A phenylalanine on a strand of the target, a DUF4286 domain-containing protein from Bacteroidota, lies at the heart of this site. An 80-residue minibinder covers it with its third helix and pairs a short strand with the target's backbone.

Target sequence: MKTRYIYNVTINIDDSVHDDWLHWMRTTHIPDVLATGMFDECKISKVLSDDPEGTTYAIQYIAKDRESLALYQNLFAPDLQKEHLQRYANKFVAFRTVLEIVEEF

Starting binder: GAEELEQFLKEAIKELEETEDQEEKYQIFYNFVEETLKEPRKIFGVEADFDFAQVNRDNFNLELAKKFLRLFIIYIRQLA

In silico complex, binder last:
């Protein structure tokens, strides 16, 4: 099988907008990212931590190859990230990492 | 590795809290990111890309910057 990649977004969302944000993520933003055709699936998971301020999530999109991920980042990410920022300015912090899936058991 | 980075992140948060000047706060945060966080590939073997669109140089949000650094602490704890 071709090597797949995880586009991982680690985000902390402020309590004041949490329910609105999770609903919007579920119904609008994640579907819009998937609709680009660059990812096959998405999993959103709550990160369990000792002292959370707000709530931390890992949002993991699975890209079928490195080229799909690069296309997403170049063509679609700016507008999609801008939409999120405009809606939730100052209510979240995030960073993004890319993982190569080395093996599945 | 991860223990040293976590301690460095905590020290950066403390320095940001103790500094009064907004431009100095921005420079401390930006230099820390440039020297420490933009090189996680060297420490963890992963590609990292950081989005700082919310950290405004002209109106530096200290609480948001601290949340960002603490978020990275949470991330590296999960890798350990």
């Amino acid at each position: 099988m071709k090597t797949r990649y995880i586009y991982n977004v680690t985000i902390n969302i402020d309590d004041s907008v949490h329910d609105d944000w999770l609903h919007w993520m579920r119904t609008t933003h994640i579907p819009d990212v998937l609709a680009t055709g660059m990812f096959d699936e998405c999993k959103i998971s709550k990160v369990l931590s000792d002292d959370p301020e707000g709530t931390t999530y890992a949002i993991q999109y699975i890209a079928k190859d490195r080229e799909s991920l690069a296309l997403y980042q170049n063509l679609f990410a700016p507008d999609l990230q801008k939409e999120h920022l405009q809606r939730y300015a100052n209510k979240f912090v995030a960073f993004r990492t890319v993982l190569e899936i080395v093996e599945e058991f | 590795g991860a223990e040293e980075l976590e301690q460095f992140l905590k020290e950066a948060i403390k320095e940001l809290e103790e500094t009064e000047d907004q431009e100095e706060k921005y420079q401390i945060f930006y230099n820390f990111v440039e020297e420490t966080l933009k090189e996680p590939r060297k420490i963890f073997g992963v590609e990292a890309d950081f989005d700082f669109a919310q950290v405004n140089r002209d109106n530096f949000n200290l609480e948001l910057a601290k949340k960002f650094l603490r978020l990275f602490i949470i991330y590296i704890r999960q890798l350990a």

All structures and binding outcomes here are computed predictions, not measurements. Each mutant is made from the best design so far, called the parent sequence, and every replacement is in the binder.

## Positions 49, 68 and 79

With Asp49→Thr + Phe68→Leu + Leu79→Asn, is binding tightened or loosened? Strand residue Asp49 pairs with the backbone of target Arg96. In helix 3, Phe68 rests on target Val93 and Phe95, while Leu79 has no lasting contact.

Greatly tightened, the prediction says, and this becomes the parent sequence. Thr49 keeps the pairing, Leu68 touches only Val93, and binder Gln54 gains a hydrogen bond to the backbone of target Ala94. A smaller residue at 68 may fit better, but no single replacement can take the credit.

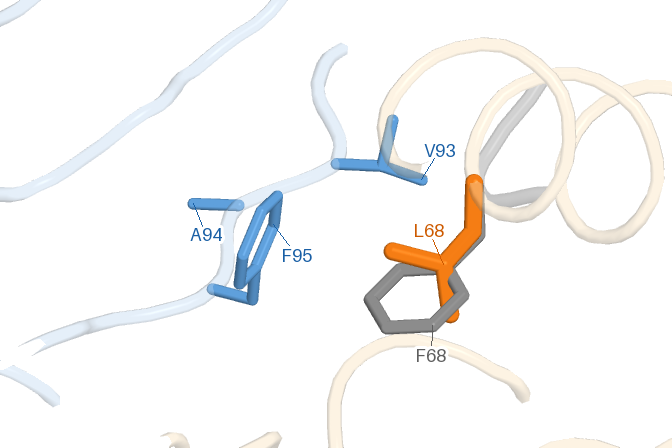
Phe68→Leu, with the old side chain gray, the new one orange, and target Val93, Ala94 and Phe95 blue. The close-ups each come from a single predicted structure, whose polar contacts are dashed; only those that persist from model to model count as bonds in the text.

## Position 68

Does Leu68→Tyr, at the helix's contact with target Val93, help or harm?

It harms predicted binding badly, so leucine stays. Tyrosine still meets Val93, but binder Gln54 shifts its hydrogen bond from target Ala94 to Phe92, and binder Leu71 loses target Thr56. The bulky ring probably displaces its neighbours.

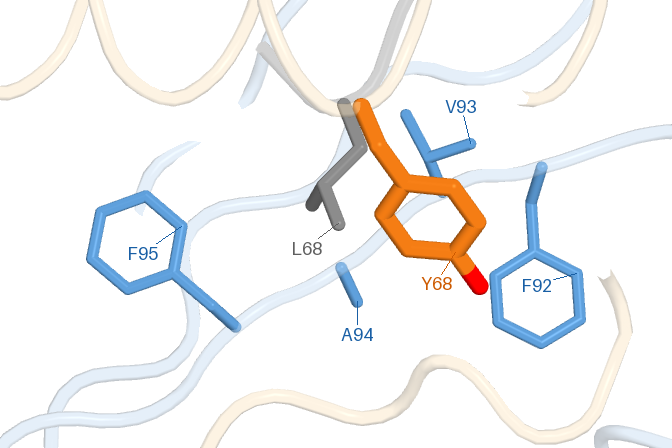
Leu68→Tyr beside target Phe92, Val93, Ala94 and Phe95.

## Position 54

Loop residue Gln54 lies against target Phe92 and hydrogen-bonds to the Ala94 backbone. Does Gln54→Ile improve on the parent sequence?

No, predicted binding is on a par, and glutamine is kept. Isoleucine touches target Phe92 and Val93, so nonpolar packing may make up for the missing hydrogen bond.

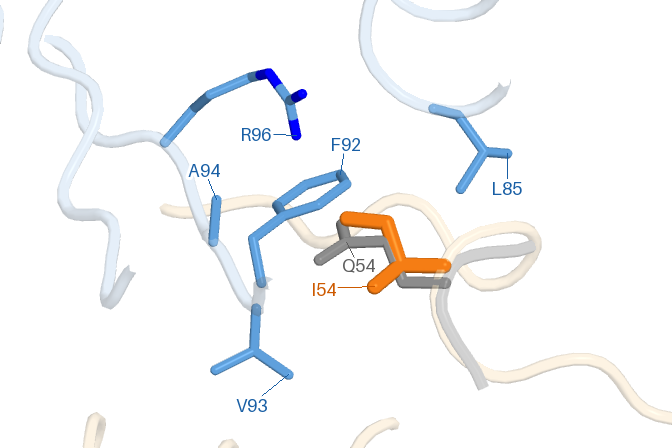
Gln54→Ile among target Leu85, Phe92, Val93, Ala94 and Arg96.

## Position 56

What does Asn56→Pro, at a loop position with no stable target contact, do to complex formation?

Complex formation is predicted to be favoured, and Pro56 joins the parent sequence. Proline makes no stable contact either, so the interface does not explain the gain. Its ring may hold the loop in a shape suited to binding.

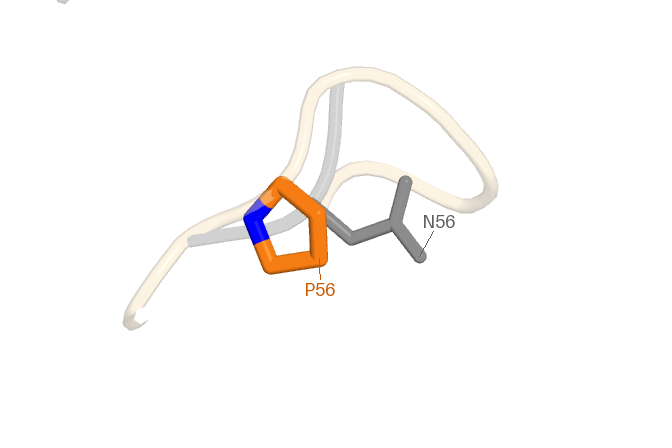
Asn56→Pro, with no target residue near enough to be drawn.

## Positions 53, 70 and 72

Is Ala53→Trp + Arg70→Asn + Phe72→Tyr a gain, a loss or a wash? Loop residue Ala53 grazes target Leu85. In helix 3, Arg70 forms a salt bridge with target Glu53, and Phe72 meets target Phe95.

A large predicted loss, and all three are dropped. Trp53 and Asn70 hold no target contact, while Tyr72 stays on Phe95. The broken salt bridge could be responsible, as could the added bulk or hydroxyl.

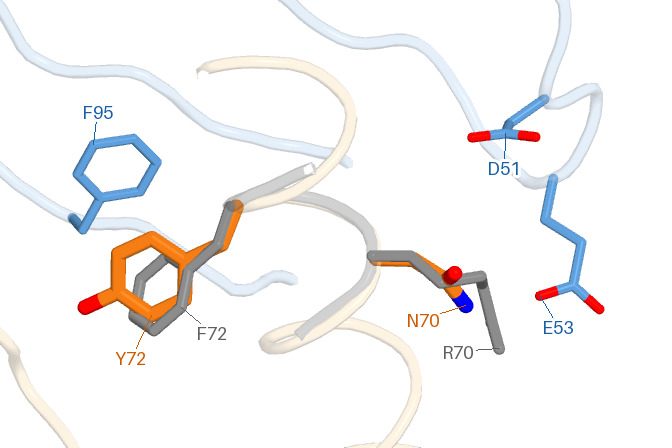
Phe72→Tyr and Arg70→Asn with target Asp51, Glu53 and Phe95.

## Positions 54, 71 and 78

Does Gln54→Met + Leu71→Phe + Gln78→Arg tighten or loosen binding? Gln54 engages target Phe92 and Ala94. From helix 3, Leu71 nestles among target Thr10, Ile11, Thr56, Val93 and Phe95, and Gln78 touches target Val47.

It loosens modelled binding sharply, and the parent sequence stands. The binder cannot be placed reliably, so its new contacts are unknown. Crowding at 71 is plausible, though this mutant does not isolate it.

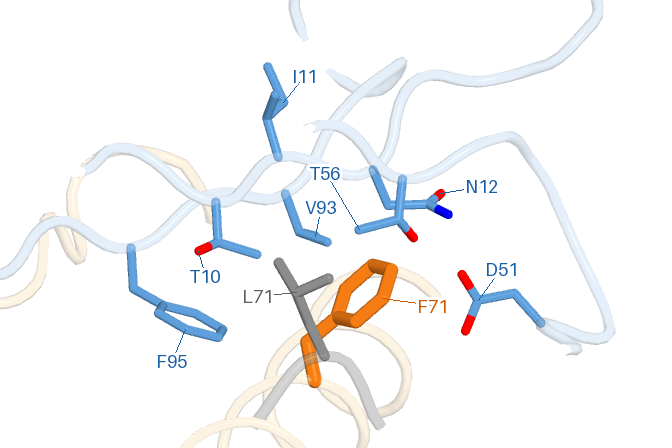
Leu71→Phe amid target Thr10, Ile11, Asn12, Asp51, Thr56, Val93 and Phe95.

## Position 68 again

Leu68 leans on target Val93. Does shortening it with Leu68→Val help or harm?

Neither, really, in the prediction, so leucine remains. Valine still reaches Val93, suggesting that a modest aliphatic side chain is enough here.

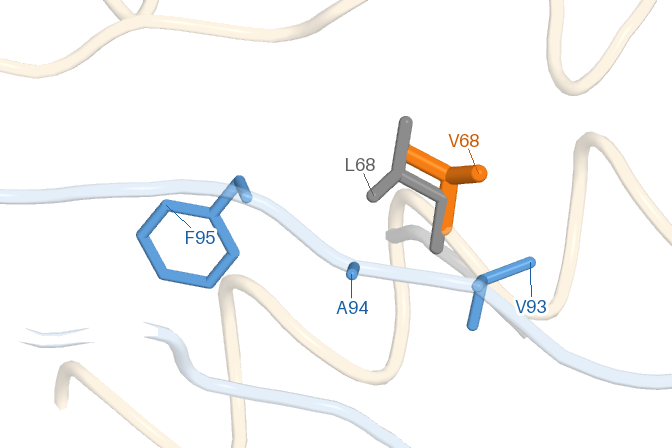
Leu68→Val next to target Val93, Ala94 and Phe95.

## Position 72

Does Phe72→Val, which removes the ring lying against target Phe95, improve binding?

No, predicted binding declines, and phenylalanine is retained. Valine still touches Phe95, and binder Leu68 now reaches it too, while binder Phe44 loses it. A small branched side chain probably covers the target's ring less well.

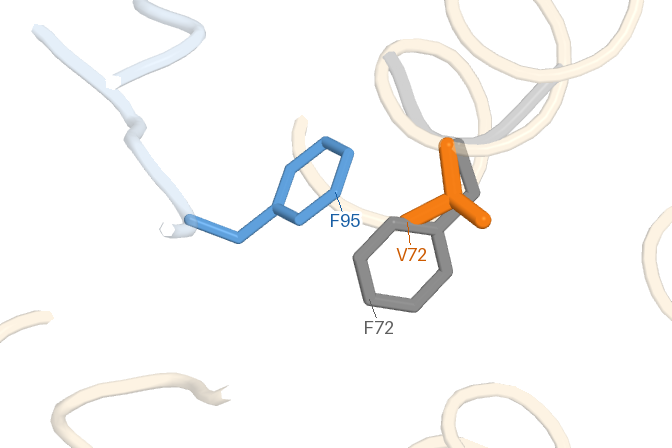
Phe72→Val against target Phe95.

## Position 55

Loop residue Val55 only brushes target Val93. How does Val55→Ile affect complex formation?

It is predicted to leave it much the same, and is not adopted. Isoleucine's contact is just as faint, so the extra carbon seems to add little. Binder Gln78 gains a hydrogen bond to the backbone of target Leu48, without evident benefit.

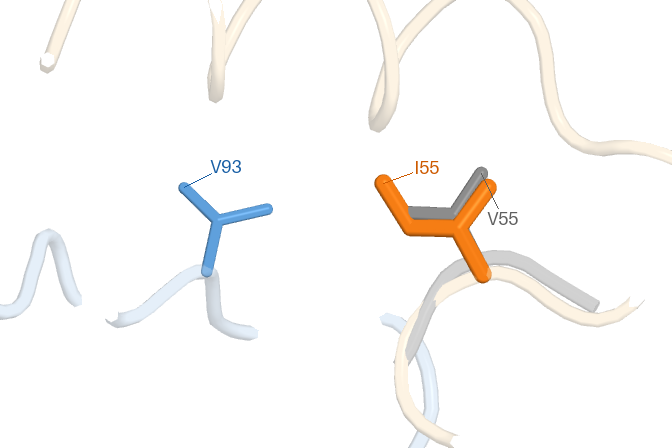
Val55→Ile near target Val93.

## Position 67

Lys67, in helix 3, forms a salt bridge with target Asp14. Is Lys67→Arg a gain, a loss or a wash?

A wash, as computed, so lysine stays. Arginine keeps that bridge, adds another to target Glu53 and hydrogen-bonds to target Asn12. Such polar contacts may earn little because water competes for the same groups.

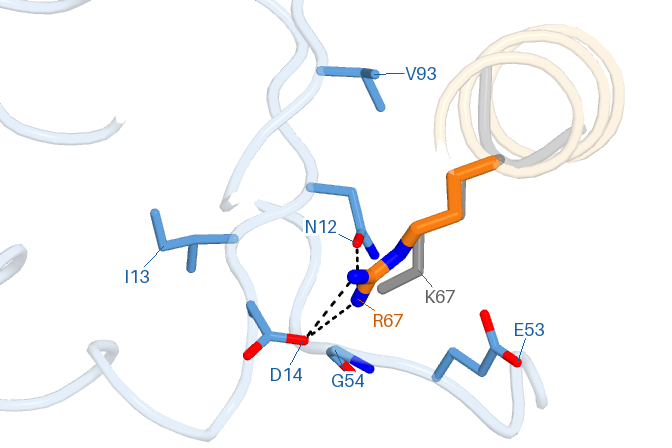
Lys67→Arg with target Asn12, Ile13, Asp14, Glu53, Gly54 and Val93.

## Positions 53, 68 and 78

With Ala53→Ser + Leu68→Pro + Gln78→Asn, is binding tighter or looser? Ala53 skims target Leu85, Leu68 meets target Val93, and Gln78 rests on target Val47.

Looser, by the look of the prediction, and none is kept. The new residues have the same partners, but binder Leu64 loses target Val93 and binder Leu71 loses target Thr56. Proline may distort helix 3, although the other replacements could contribute.

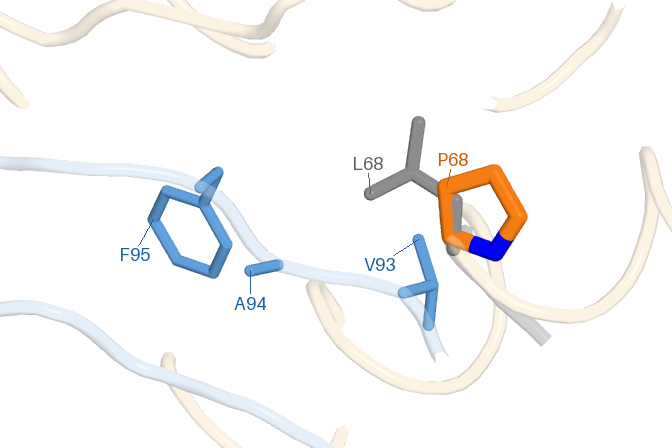
Leu68→Pro beside target Val93, Ala94 and Phe95.

## Position 54 again

Gln54 touches target Phe92 and Ala94, hydrogen-bonding to the latter's backbone. Does Gln54→Lys help or harm?

It harms predicted binding severely, leaving the parent sequence unchanged. Lysine finds no lasting partner, and a new salt bridge from binder Asp51 to target Arg96 does not compensate. A positive charge is probably unwelcome on this largely nonpolar patch.

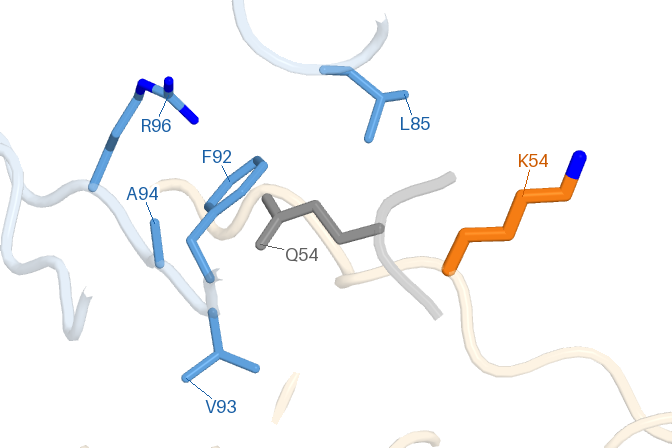
Gln54→Lys among target Leu85, Phe92, Val93, Ala94 and Arg96.

## Position 71

Leu71 fills the hollow lined by target Thr10, Ile11, Thr56, Val93 and Phe95. Does Leu71→Tyr improve on it?

No, computed binding declines steeply, and leucine stays. No dependable bound arrangement emerges, as with the earlier mutant carrying Phe71. The hollow is probably too tight for an aromatic ring.

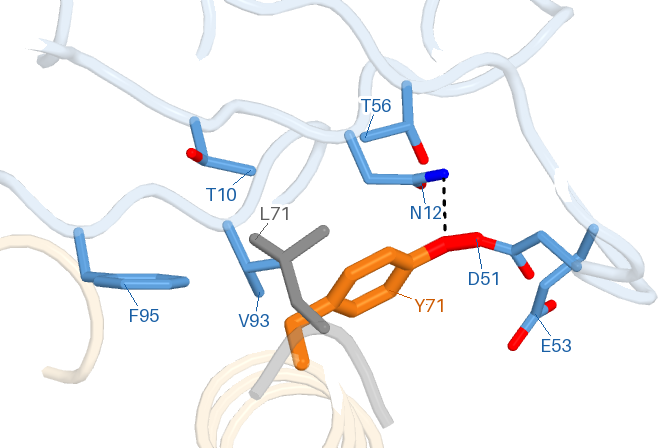
Leu71→Tyr amid target Thr10, Asn12, Asp51, Glu53, Thr56, Val93 and Phe95.

## Position 40

Pro40 sits in helix 2 without a persistent target contact. What should Pro40→Ile do to complex formation?

Complex formation is predicted to be strongly favoured, and Ile40 enters the parent sequence. It only lightly touches target Phe95 and Thr97, but binder Val46 and Glu47 gain packing against target Leu99 and Val98 respectively, and binder Gln78 hydrogen-bonds to the backbone of target Leu48. Removing proline may let helix 2 and the following strand settle better.

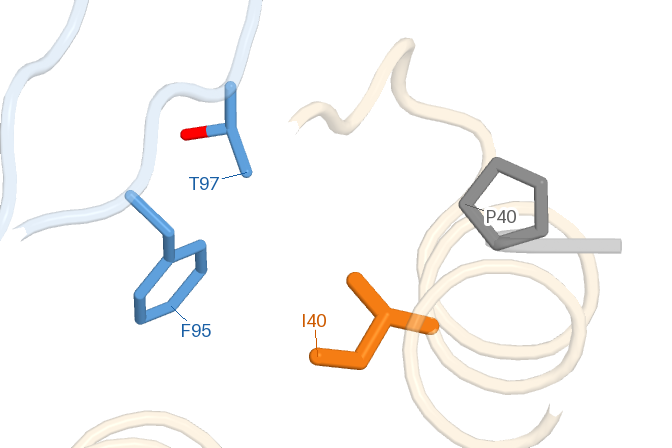
Pro40→Ile near target Phe95 and Thr97, with the old binder laid onto the new pose.

## Position 22

Gln22, also in helix 2, has no regular partner on the target. Is Gln22→Thr a gain, a loss or a wash?

A predicted wash, and it is not carried forward. Threonine has no partner either, which presumably explains the indifference.

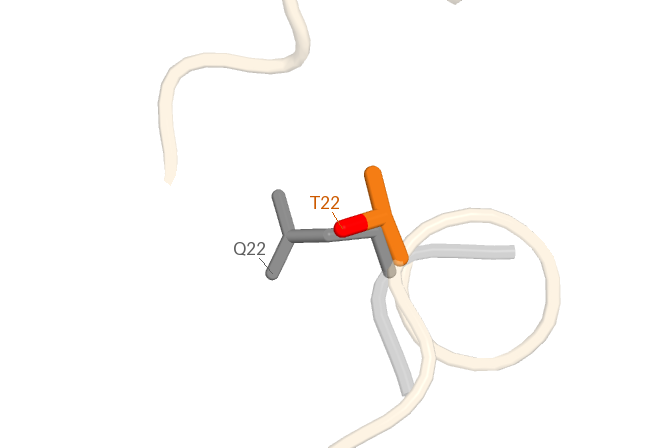
Gln22→Thr, with no target residue close enough to show.

## Position 54 revisited

Does Gln54→Asn, shortening the amide side chain that meets target Phe92 and Ala94, tighten or loosen binding?

Seemingly neither, as modelled, so glutamine remains. Asparagine still lies against Phe92 and hydrogen-bonds to the backbones of both target residues, apparently doing much the same job.

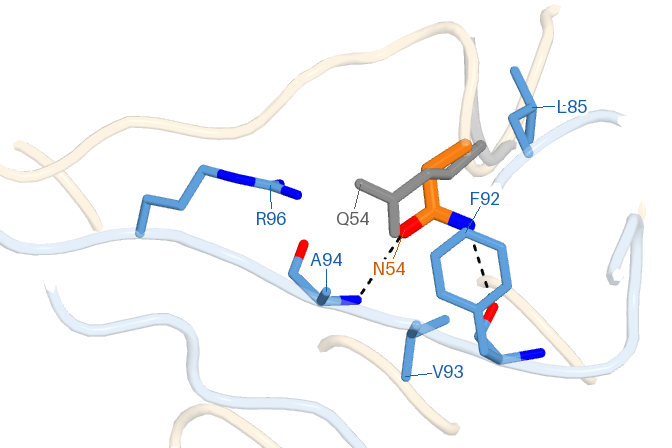
Gln54→Asn among target Leu85, Phe92, Val93, Ala94 and Arg96.

## What does this target want?

The best design is the Pro40→Ile mutant, which carries Pro40→Ile + Asp49→Thr + Asn56→Pro + Phe68→Leu + Leu79→Asn in all and is predicted to bind far better than the start.

Its sequence: GAEELEQFLKEAIKELEETEDQEEKYQIFYNFVEETLKEIRKIFGVEATFDFAQVPRDNFNLELAKKLLRLFIIYIRQNA

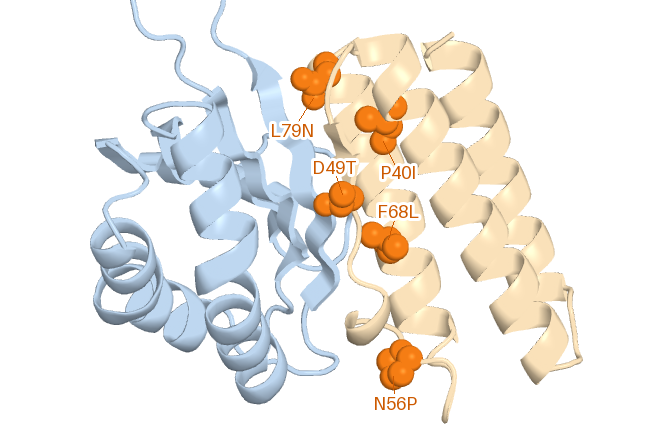
The final complex, with the target pale blue, the binder pale orange and side chains that differ from the start as orange spheres.

The predictions favour a closely fitted nonpolar face over target Val93 and Phe95, alongside backbone pairing from binder positions 47 and 49 to target Val98 and Arg96. On helix 3, that means leucine at 71, leucine or valine at 68, and phenylalanine at 72. At the rim, binder Lys67 and Arg70 meet acidic target residues, and arginine serves about equally at 67.

Binder position 54 accepts glutamine, asparagine or isoleucine against target Phe92. Isoleucine at 40 and proline at 56 are favoured despite little or no direct contact, perhaps because they shape the binder. The predictions argue against tyrosine at 68 or 71, lysine at 54 and valine at 72. Phenylalanine at 71, proline at 68 and the loss of Arg70 are also suspect, though each appears only alongside other replacements.